Reading an antibody interface on a DUF5619 domain-containing protein

The target is a DUF5619 domain-containing protein from Archaeoglobi: MEELIIEKEVEFEEAERIARKMANEKGSAIFLAYHDPKTGLKYPNVDCCGERTWELYAKTRGGNFRVKIGVIEFIFRID
The binder is an antibody Fv, a heavy and a light variable domain, and the starting design is: VH: EVQLQQSGAELVRPGALVKLSCKASGFTSTEDVVHWVKQRPEQGLELIGWISPEEGLIIYDPKFQDKASITADTSSNTAYLQLSSLTSEDTAVYYCARHDGDFPLYWGQGTTLTVSS VL: DIKMTQSPSSMSASLGESVTITCKASRDIHNQLSWYQQKPWKSPKTLIYYTSRLADGVPSRFSGSGSGQDYSLTISSLESDDTATYYCLQFFDPPFTFGSGTKLELK

A model of the two together, with the target as the first chain:
Amino acid sequence: MEELIIEKEVEFEEAERIARKMANEKGSAIFLAYHDPKTGLKYPNVDCCGERTWELYAKTRGGNFRVKIGVIEFIFRID
Amino acid sequence: EVQLQQSGAELVRPGALVKLSCKASGFTSTEDVVHWVKQRPEQGLELIGWISPEEGLIIYDPKFQDKASITADTSSNTAYLQLSSLTSEDTAVYYCARHDGDFPLYWGQGTTLTVSS
Amino acid sequence: DIKMTQSPSSMSASLGESVTITCKASRDIHNQLSWYQQKPWKSPKTLIYYTSRLADGVPSRFSGSGSGQDYSLTISSLESDDTATYYCLQFFDPPFTFGSGTKLELK
Repeated sequence: MEELIIEKEVEFEEAERIARKMANEKGSAIFLAYHDPKTGLKYPNVDCCGERTWELYAKTRGGNFRVKIGVIEFIFRID
Repeated sequence: EVQLQQSGAELVRPGALVKLSCKASGFTSTEDVVHWVKQRPEQGLELIGWISPEEGLIIYDPKFQDKASITADTSSNTAYLQLSSLTSEDTAVYYCARHDGDFPLYWGQGTTLTVSS
Repeated sequence: DIKMTQSPSSMSASLGESVTITCKASRDIHNQLSWYQQKPWKSPKTLIYYTSRLADGVPSRFSGSGSGQDYSLTISSLESDDTATYYCLQFFDPPFTFGSGTKLELK
């Protein structure tokens, strides 16, 4: 999976804004998942299959682009 | 050609357990997802849940979490829907459908389940 | 859960007319919506995915549009074979949810 890493300590809302901007610059982006290990926030928030369910969900839906803003991770599908 | 073959009609009593199957042919994908959909007589469609056998991911609609159990056997290209503690509310046609993880795309023929006292 | 409000619940139309069926989501679903056709005693058939993309083998007289919360299916030049119930599905956020259906009958 292609990955973009931005070394920046920001709150979740700002991290989300940056990640969506970067993904949309790559092409037609579909947001699939996020994980913030500092707070435990994740999307989708599904209690199945262990702690990496958000990542498995994104992979299942064709996720091909990851943006990491500090420790916060976002996964998109770029068409 | 994608083809999905579902198991035959079932007539069961309340409180019973039933296991429905959905076998795919013509597939070579390891990324396939199987959706299960319920349709009560003259009612709309409800997604029960879906399974990604390769990823080991199973997602249920919360309404079905205590009713349904979705499993798969990748060696036989077969997905299963198990329904427990059957009541008249479970009388429905059950569809399986497959795609690469977004939405139902290729549909099976449906299995009629009748729960009758 | 995202609620899908589909309208109308039923309609009648004449051969050759155009009709539009709508689905409204309770939240922005970012174009992650598909449309299905179901004839009596048959399995659903996928018509459109990602709002506007036609599935293989679907005639171009079917079209989809929309964004945000508001989506439409348009069937132009109606044929007798179009008598069916039509459903939308949002696949943005689990659990994925269908609209309640629109029953289309030709006069």

Residues are numbered sequentially along each chain as shown. Binding effects here are estimated from modeled structures; none has been tested in the laboratory.

The site combines a helical stretch of the target, including Y57, K59, T60 and R61, with strand residues such as I30, Y43 and R77. In the starting model, heavy CDR-H2 lies over the helix: W50, S52, E55, L57 and I59 all pack there, and E55 also forms a salt bridge with target K59. Heavy D102, in CDR-H3, pairs with target R61 and R77. The light chain covers the strands and the end of the helix: Q32 hydrogen-bonds to R61, Y50 packs on I30 and R77, R53 pairs with D79, and CDR-L3 reaches Y43, Y57 and R61. Each variant below is compared with the reference, meaning the best design so far.

1. In which direction does heavy I58T + light F91Y push binding? Result: Downward, by prediction, so the reference stays as it is. Heavy I58, in CDR-H2, only grazes target C48 and C49, while light F91, in CDR-L3, hydrogen-bonds to R61 through its backbone. The model gives no reliable placement for either new residue. Threonine is smaller and more polar than isoleucine, which may matter, but the pair cannot be separated here.

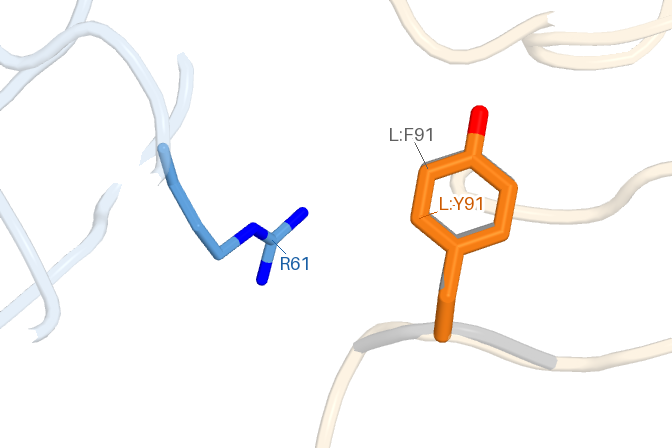
Light F91Y beside target R61 (blue), with the old side chain in gray and the new one in orange, laid onto the earlier design's pose. These views use one predicted model apiece and draw its polar contacts as dashes; some don't hold up in repeat predictions, and the text doesn't count them.

2. Does light Q32A improve binding to the target? Result: No, it is predicted to make binding worse, and Q32 is retained. This CDR-L1 glutamine hydrogen-bonds to target R61. Alanine has no polar side-chain group to replace that bond, which probably explains the loss, although the variant's own pose is uncertain.

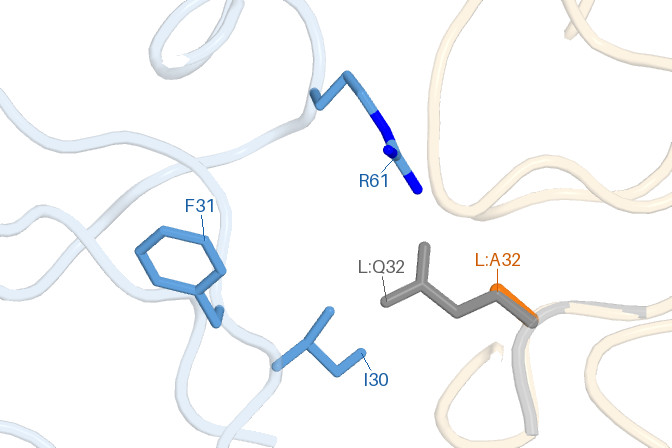
Light Q32A near target I30, F31 and R61, laid onto the earlier design's pose.

3. Does the light F96L variant bind more tightly than the reference? Result: No; binding is predicted to be weaker, and F96 stays. This residue, at the end of CDR-L3, makes only slight contact with target Y57 and R61, and leucine's position cannot be read with confidence. The contacts do not explain the drop.

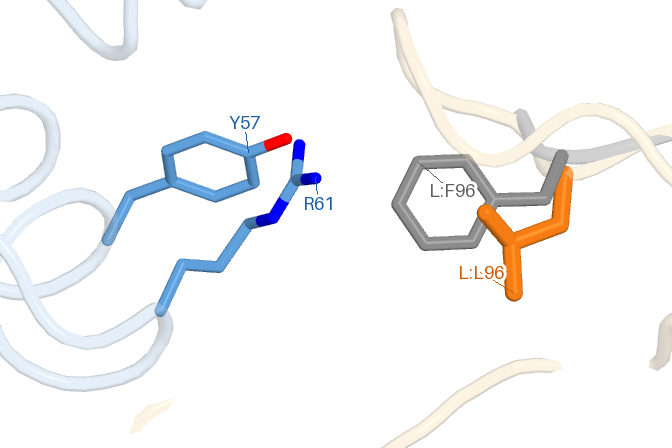
Light F96L near target Y57 and R61, laid onto the earlier design's pose.

4. In which direction does heavy S52T + heavy I59L push binding? Result: Downward, according to the model, and neither change is kept. Both residues belong to CDR-H2, where S52 packs on target T60 and I59 on Y57. Both replacements are conservative: threonine is slightly larger than serine, and leucine is as greasy as isoleucine. With no dependable pose for the variant, the contacts leave the loss unexplained.

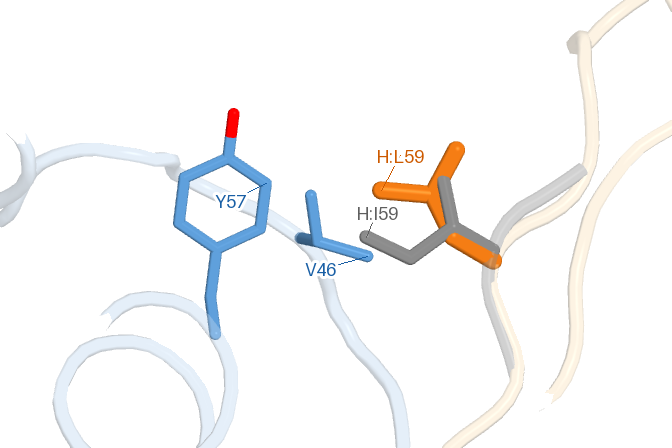
Heavy I59L near target V46 and Y57, laid onto the earlier design's pose.

5. Does heavy D102K + light A55K improve binding? Result: No, the prediction is worse binding, and the reference is unchanged. Heavy D102, in CDR-H3, forms salt bridges with target R61 and R77; light A55, in CDR-L2, has no lasting contact with the target. Lysine at 102 would place a positive charge near two arginines, so repulsion is a likely cause. Still, the two changes are made together, and the new pose is unclear.

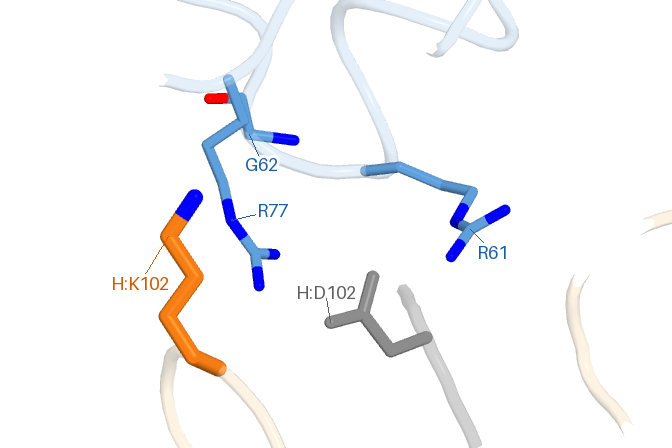
Heavy D102K near target R61, G62 and R77, laid onto the earlier design's pose.

6. Does the heavy E55F + heavy L57M variant bind more tightly than the reference? Result: Yes, it is predicted to bind more tightly, and both changes carry forward. E55 gives up its salt bridge with target K59, but F55 packs on L56, K59 and T60. At 57, leucine touches only Y57, whereas methionine also reaches C48, C49 and L56. S52 loses its packing on T60. The broader nonpolar contact may outweigh the lost charge pair, though the model does not show how much each change contributes.

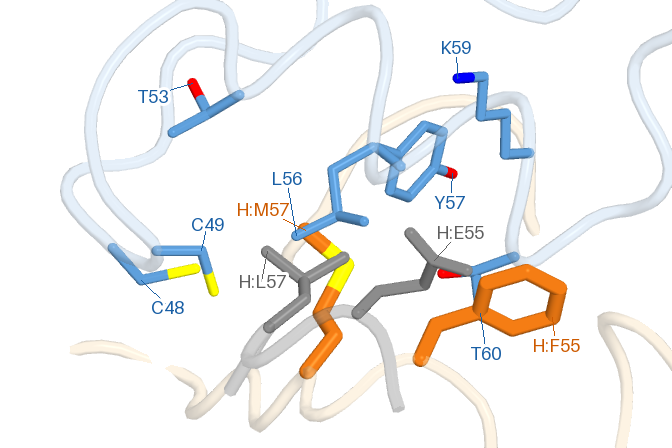
Heavy E55F and L57M near target C48, C49, T53, L56, Y57, K59 and T60.

7. In which direction does heavy W50L + heavy M57V push binding? Result: Sharply downward, by prediction; W50 and M57 remain. In the reference, W50 packs on target Y57 and T60, and M57 covers C48, C49, L56 and Y57. Both replacements are smaller, and leucine also lacks tryptophan's aromatic ring, so lost contact surface is a reasonable explanation. The variant has no trustworthy pose, and the damage cannot be divided between the two.

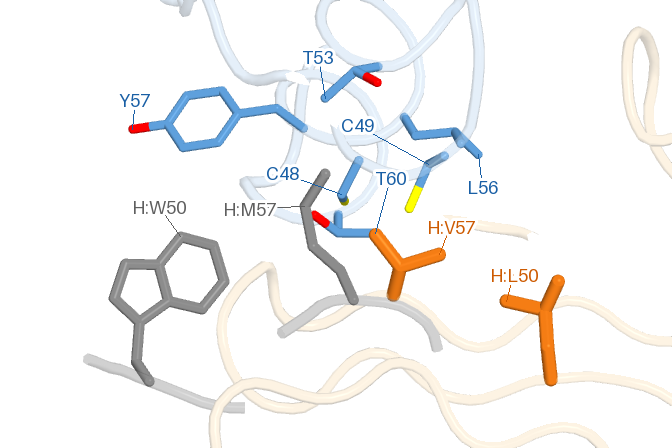
Heavy W50L and M57V near target C48, C49, T53, L56, Y57 and T60.

8. Does heavy G56L improve binding to the target? Result: No, binding is expected to be worse, and G56 stays. In CDR-H2, both the glycine and the leucine just graze target C49, so the added bulk gains no real contact. Elsewhere, light R53 picks up a hydrogen bond to S28, yet the overall prediction still falls. The listed contacts do not say why.

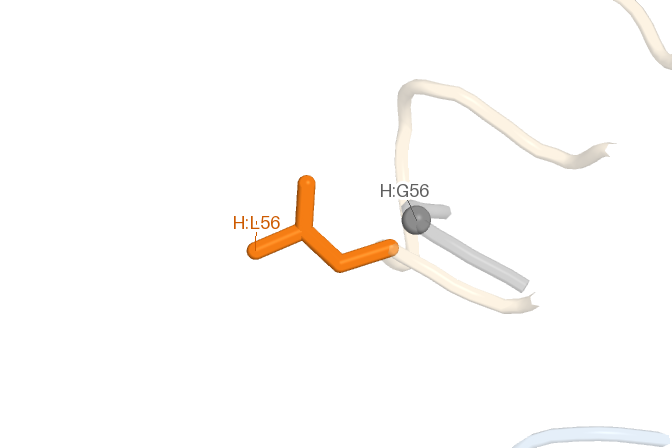
Heavy G56L, with no target residue close enough to be drawn.

9. Does the light P95Y variant bind more tightly than the reference? Result: Yes, tighter binding is predicted, and Y95 joins the reference. P95, in CDR-L3, has no steady contact with the target; tyrosine packs on V46. Light Y50 also gains a hydrogen bond to R61, and the backbone of D93 gains one to Y43, while heavy I59 stops packing on Y57. The larger aromatic side chain plausibly helps by covering V46.

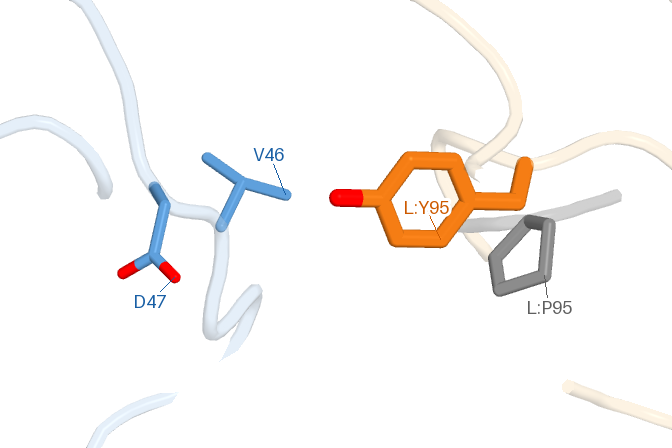
Light P95Y near target V46 and D47.

10. In which direction does light F91Y, now on its own, push binding? Result: Upward, the model predicts, and Y91 is carried forward. The backbone hydrogen bond to target R61 remains, and the tyrosine now packs on R61 as well. Light Y50 loses its hydrogen bond to that arginine. The extra packing may account for the gain. In the first variant the same change came with heavy I58T on an earlier reference, so either the partner or the background could explain the different outcome.

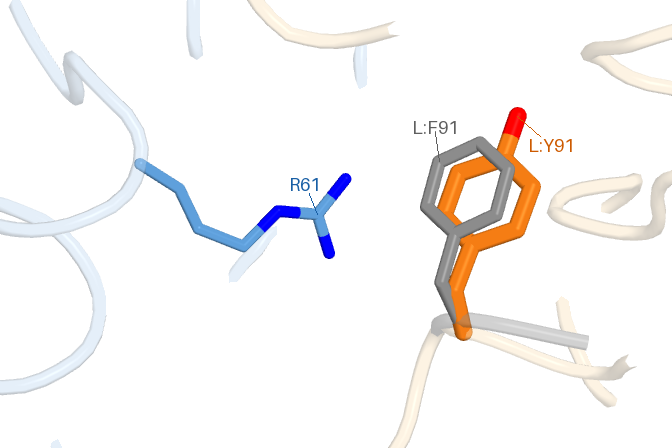
Light F91Y near target R61.

11. Does heavy S52N + light Y50N improve binding? Result: No, it is predicted to make binding much worse, and both original residues stay. N52 keeps its packing on target T60 and adds a hydrogen bond to it. In CDR-L2, however, Y50 packs on I30, while N50 only brushes it. Heavy M57 also loses T60, and light R53 loses its bond to S28. Losing the aromatic ring at light 50 is the likelier problem, but the pair does not prove it.

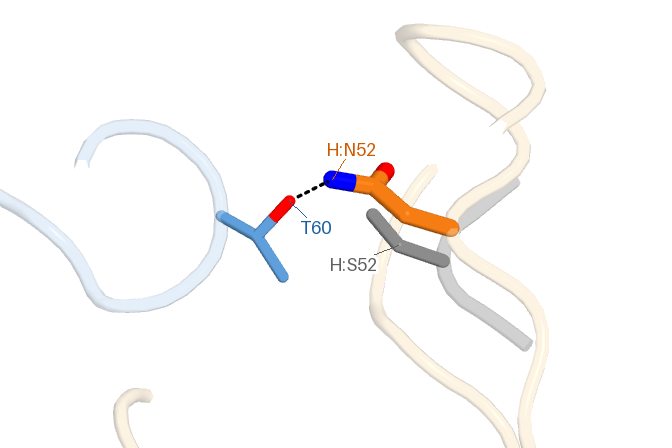
Heavy S52N near target T60.

12. Does the light S52N variant bind more tightly than the reference? Result: No, predicted binding is essentially unchanged, so S52 stays. This CDR-L2 position has no steady contact with the target before or after the change. A swap between two polar residues away from the target would be expected to matter little.

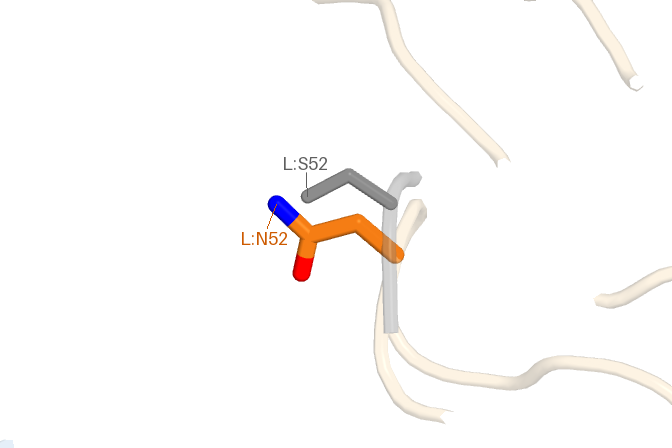
Light S52N, with no target residue close enough to be drawn.

13. In which direction does light F92G push binding? Result: Nowhere much; the prediction stays about level, and F92 is kept. The phenylalanine packs on target F31 and Y43, with a backbone hydrogen bond to Y57. Glycine loses the side chain, and its backbone bonds to Y43 instead. Nearby, light H30 trades a hydrogen bond to R20 for packing on Y43, light I29 gains a backbone bond to Y43, and heavy I59 moves from V46 to C48. M57 loses T60. These shifts may roughly offset one another.

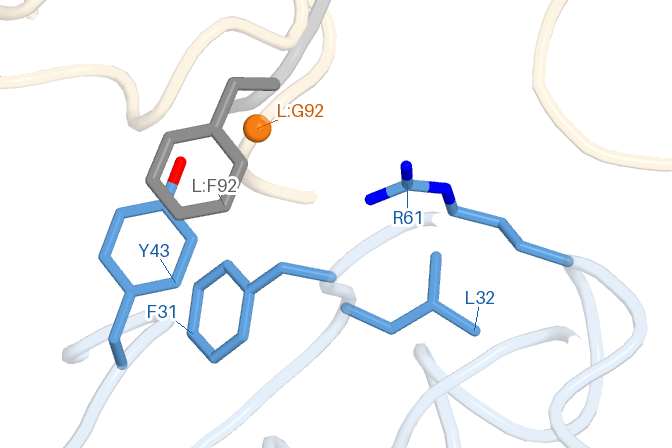
Light F92G near target F31, L32, Y43 and R61.

14. Does heavy I59R + light R53S improve binding? Result: No, binding is predicted to be far worse, and neither change survives. Heavy I59 packs on target V46, and light R53 hydrogen-bonds to S28. Arginine brings a positive charge to a greasy contact, while serine is shorter than arginine and uncharged. Either could hurt; the variant has no clear pose, and the two effects cannot be separated.

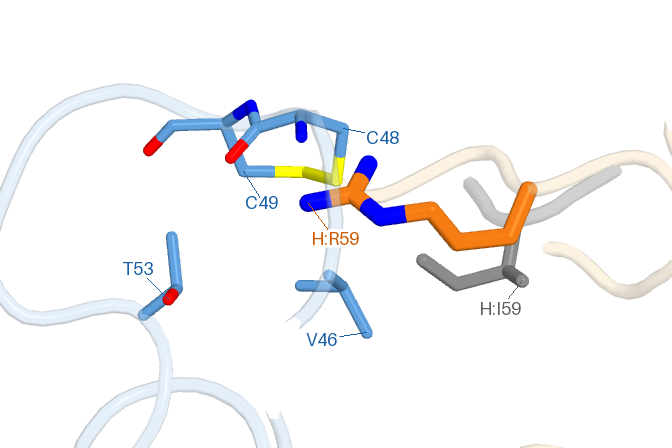
Heavy I59R near target V46, C48, C49 and T53, laid onto the earlier design's pose.

15. Does the light S52N + light F96L variant bind more tightly than the reference? Result: Yes, it is predicted to, and both changes are carried forward. Neither position steadily touches the target, before or after. The new contacts lie elsewhere: heavy V33 packs on T60, and heavy D102 and F103 pack on R61. Since S52N alone is neutral on this same reference, L96 seems to matter, either alone or with N52. How it does so is not visible in the contacts.

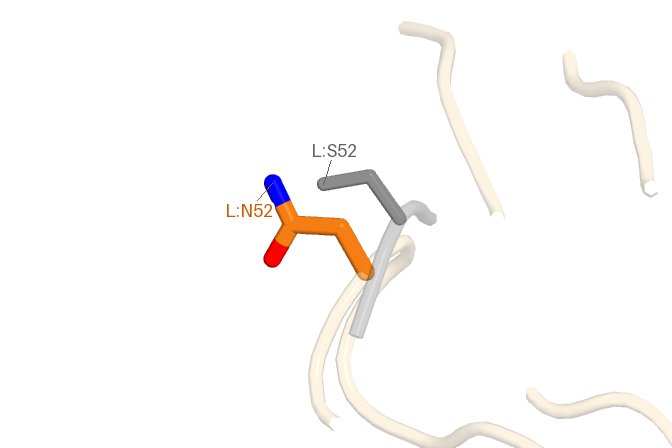
Light S52N, with no target residue close enough to be drawn.

16. In which direction does heavy I59L push binding? Result: Neither way; predicted binding is about the same, and I59 remains. Both residues pack on target V46, as might be expected of two greasy side chains of equal size. Heavy W50 loses T60 and light P94 loses V46, without a clear net effect.

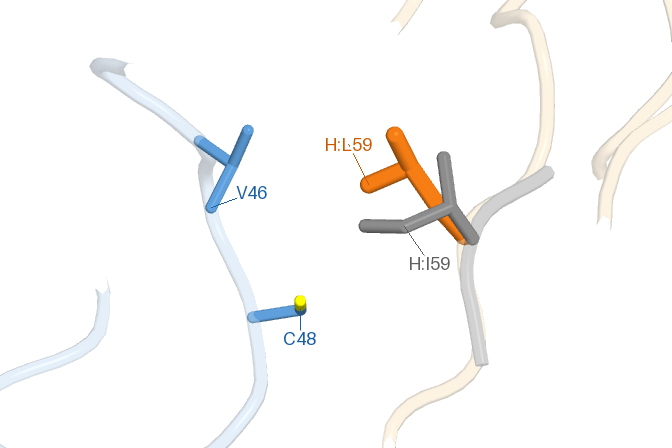
Heavy I59L near target V46 and C48.

17. Does heavy G101Q + light F92I improve binding? Result: No, the model expects worse binding, and the reference stands. In CDR-H3, Q101 packs on target R61 and G62, where glycine only skims the surface. I92 keeps Y43 but loses F31 and the backbone bond to Y57, which light Y91 picks up. Heavy V33 loses T60, and D102 loses its packing on R61. Those losses may outweigh the new contact, but neither change can be blamed alone.

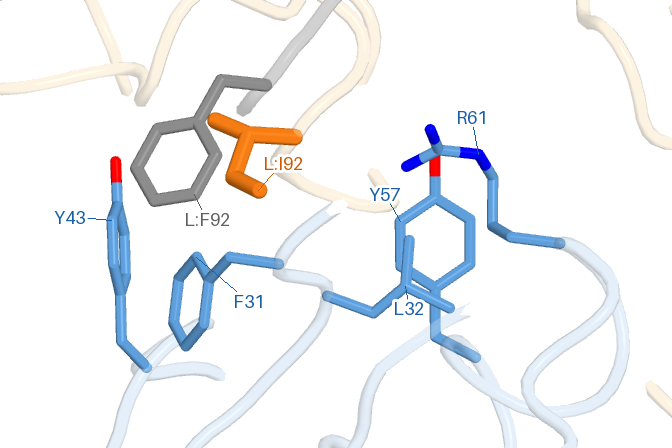
Light F92I near target F31, L32, Y43, Y57 and R61.

18. Does the heavy I58L variant bind more tightly than the reference? Result: No, binding is predicted to be essentially unchanged, and I58 stays. Both side chains are greasy, equal in size, and only graze target C48 and C49. The backbone of light D93 gains a bond to Y43, while light R27 loses its packing there.

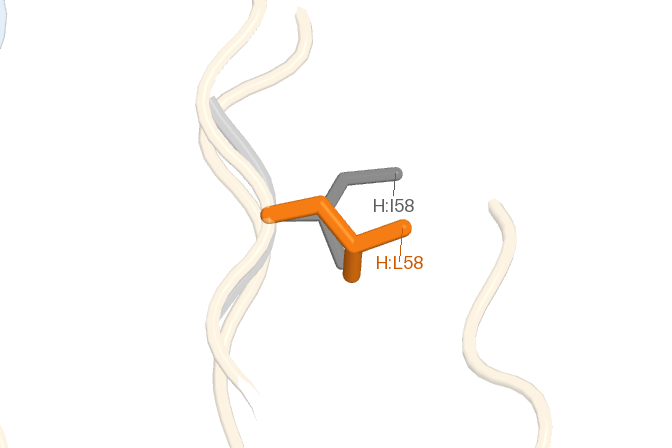
Heavy I58L, with no target residue close enough to be drawn.

The best design overall is the variant from paragraph 15. It carries heavy E55F + L57M and light S52N + F91Y + P95Y + F96L, and is predicted to bind far better than the start: VH: EVQLQQSGAELVRPGALVKLSCKASGFTSTEDVVHWVKQRPEQGLELIGWISPEFGMIIYDPKFQDKASITADTSSNTAYLQLSSLTSEDTAVYYCARHDGDFPLYWGQGTTLTVSS VL: DIKMTQSPSSMSASLGESVTITCKASRDIHNQLSWYQQKPWKSPKTLIYYTNRLADGVPSRFSGSGSGQDYSLTISSLESDDTATYYCLQYFDPYLTFGSGTKLELK

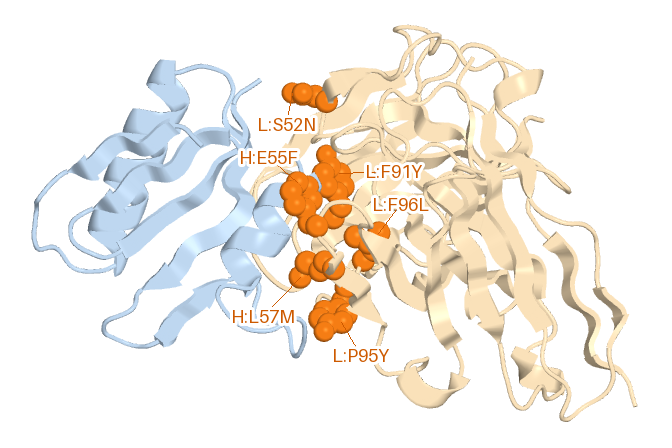
The whole final complex, with the target in pale blue, the binder in pale orange, and the side chains that differ from the start as orange spheres.

What this target wants from a binder

Over the target's helix, the predictions favor broad, mostly nonpolar contact from heavy CDR-H2. W50 packs on Y57 and T60, F55 on K59 and T60, and M57 on C49, L56, Y57 and T60. Shrinking W50 and M57 together is predicted to be very costly. F55 and M57 arrive as a pair, so their separate worth is unknown. At 59, isoleucine and leucine are about equal when compared directly; arginine appears only in a far worse pair.

Around target R61, the predictions favor a negative charge at heavy D102, a polar side chain at light Q32, and tyrosine at light 91. Avoid removing Q32's polar group, and be wary of a positive charge at 102, though that was tried only alongside another change.

On the light chain, keep an aromatic residue at 50 for I30, with the caution that its loss was tested only in a pair. Tyrosine at 95 is favored for covering V46. R53 offers a salt bridge to D79 and a hydrogen bond to S28, but its replacement was also tested only in a pair. Position 92 looks more tolerant, since glycine alone is neutral there.

Finally, contact lists have limits. Light F96L looks unfavorable in the starting design but sits within a favorable pair later, without steadily touching the target in that later reference. A change is best judged again when its surroundings change.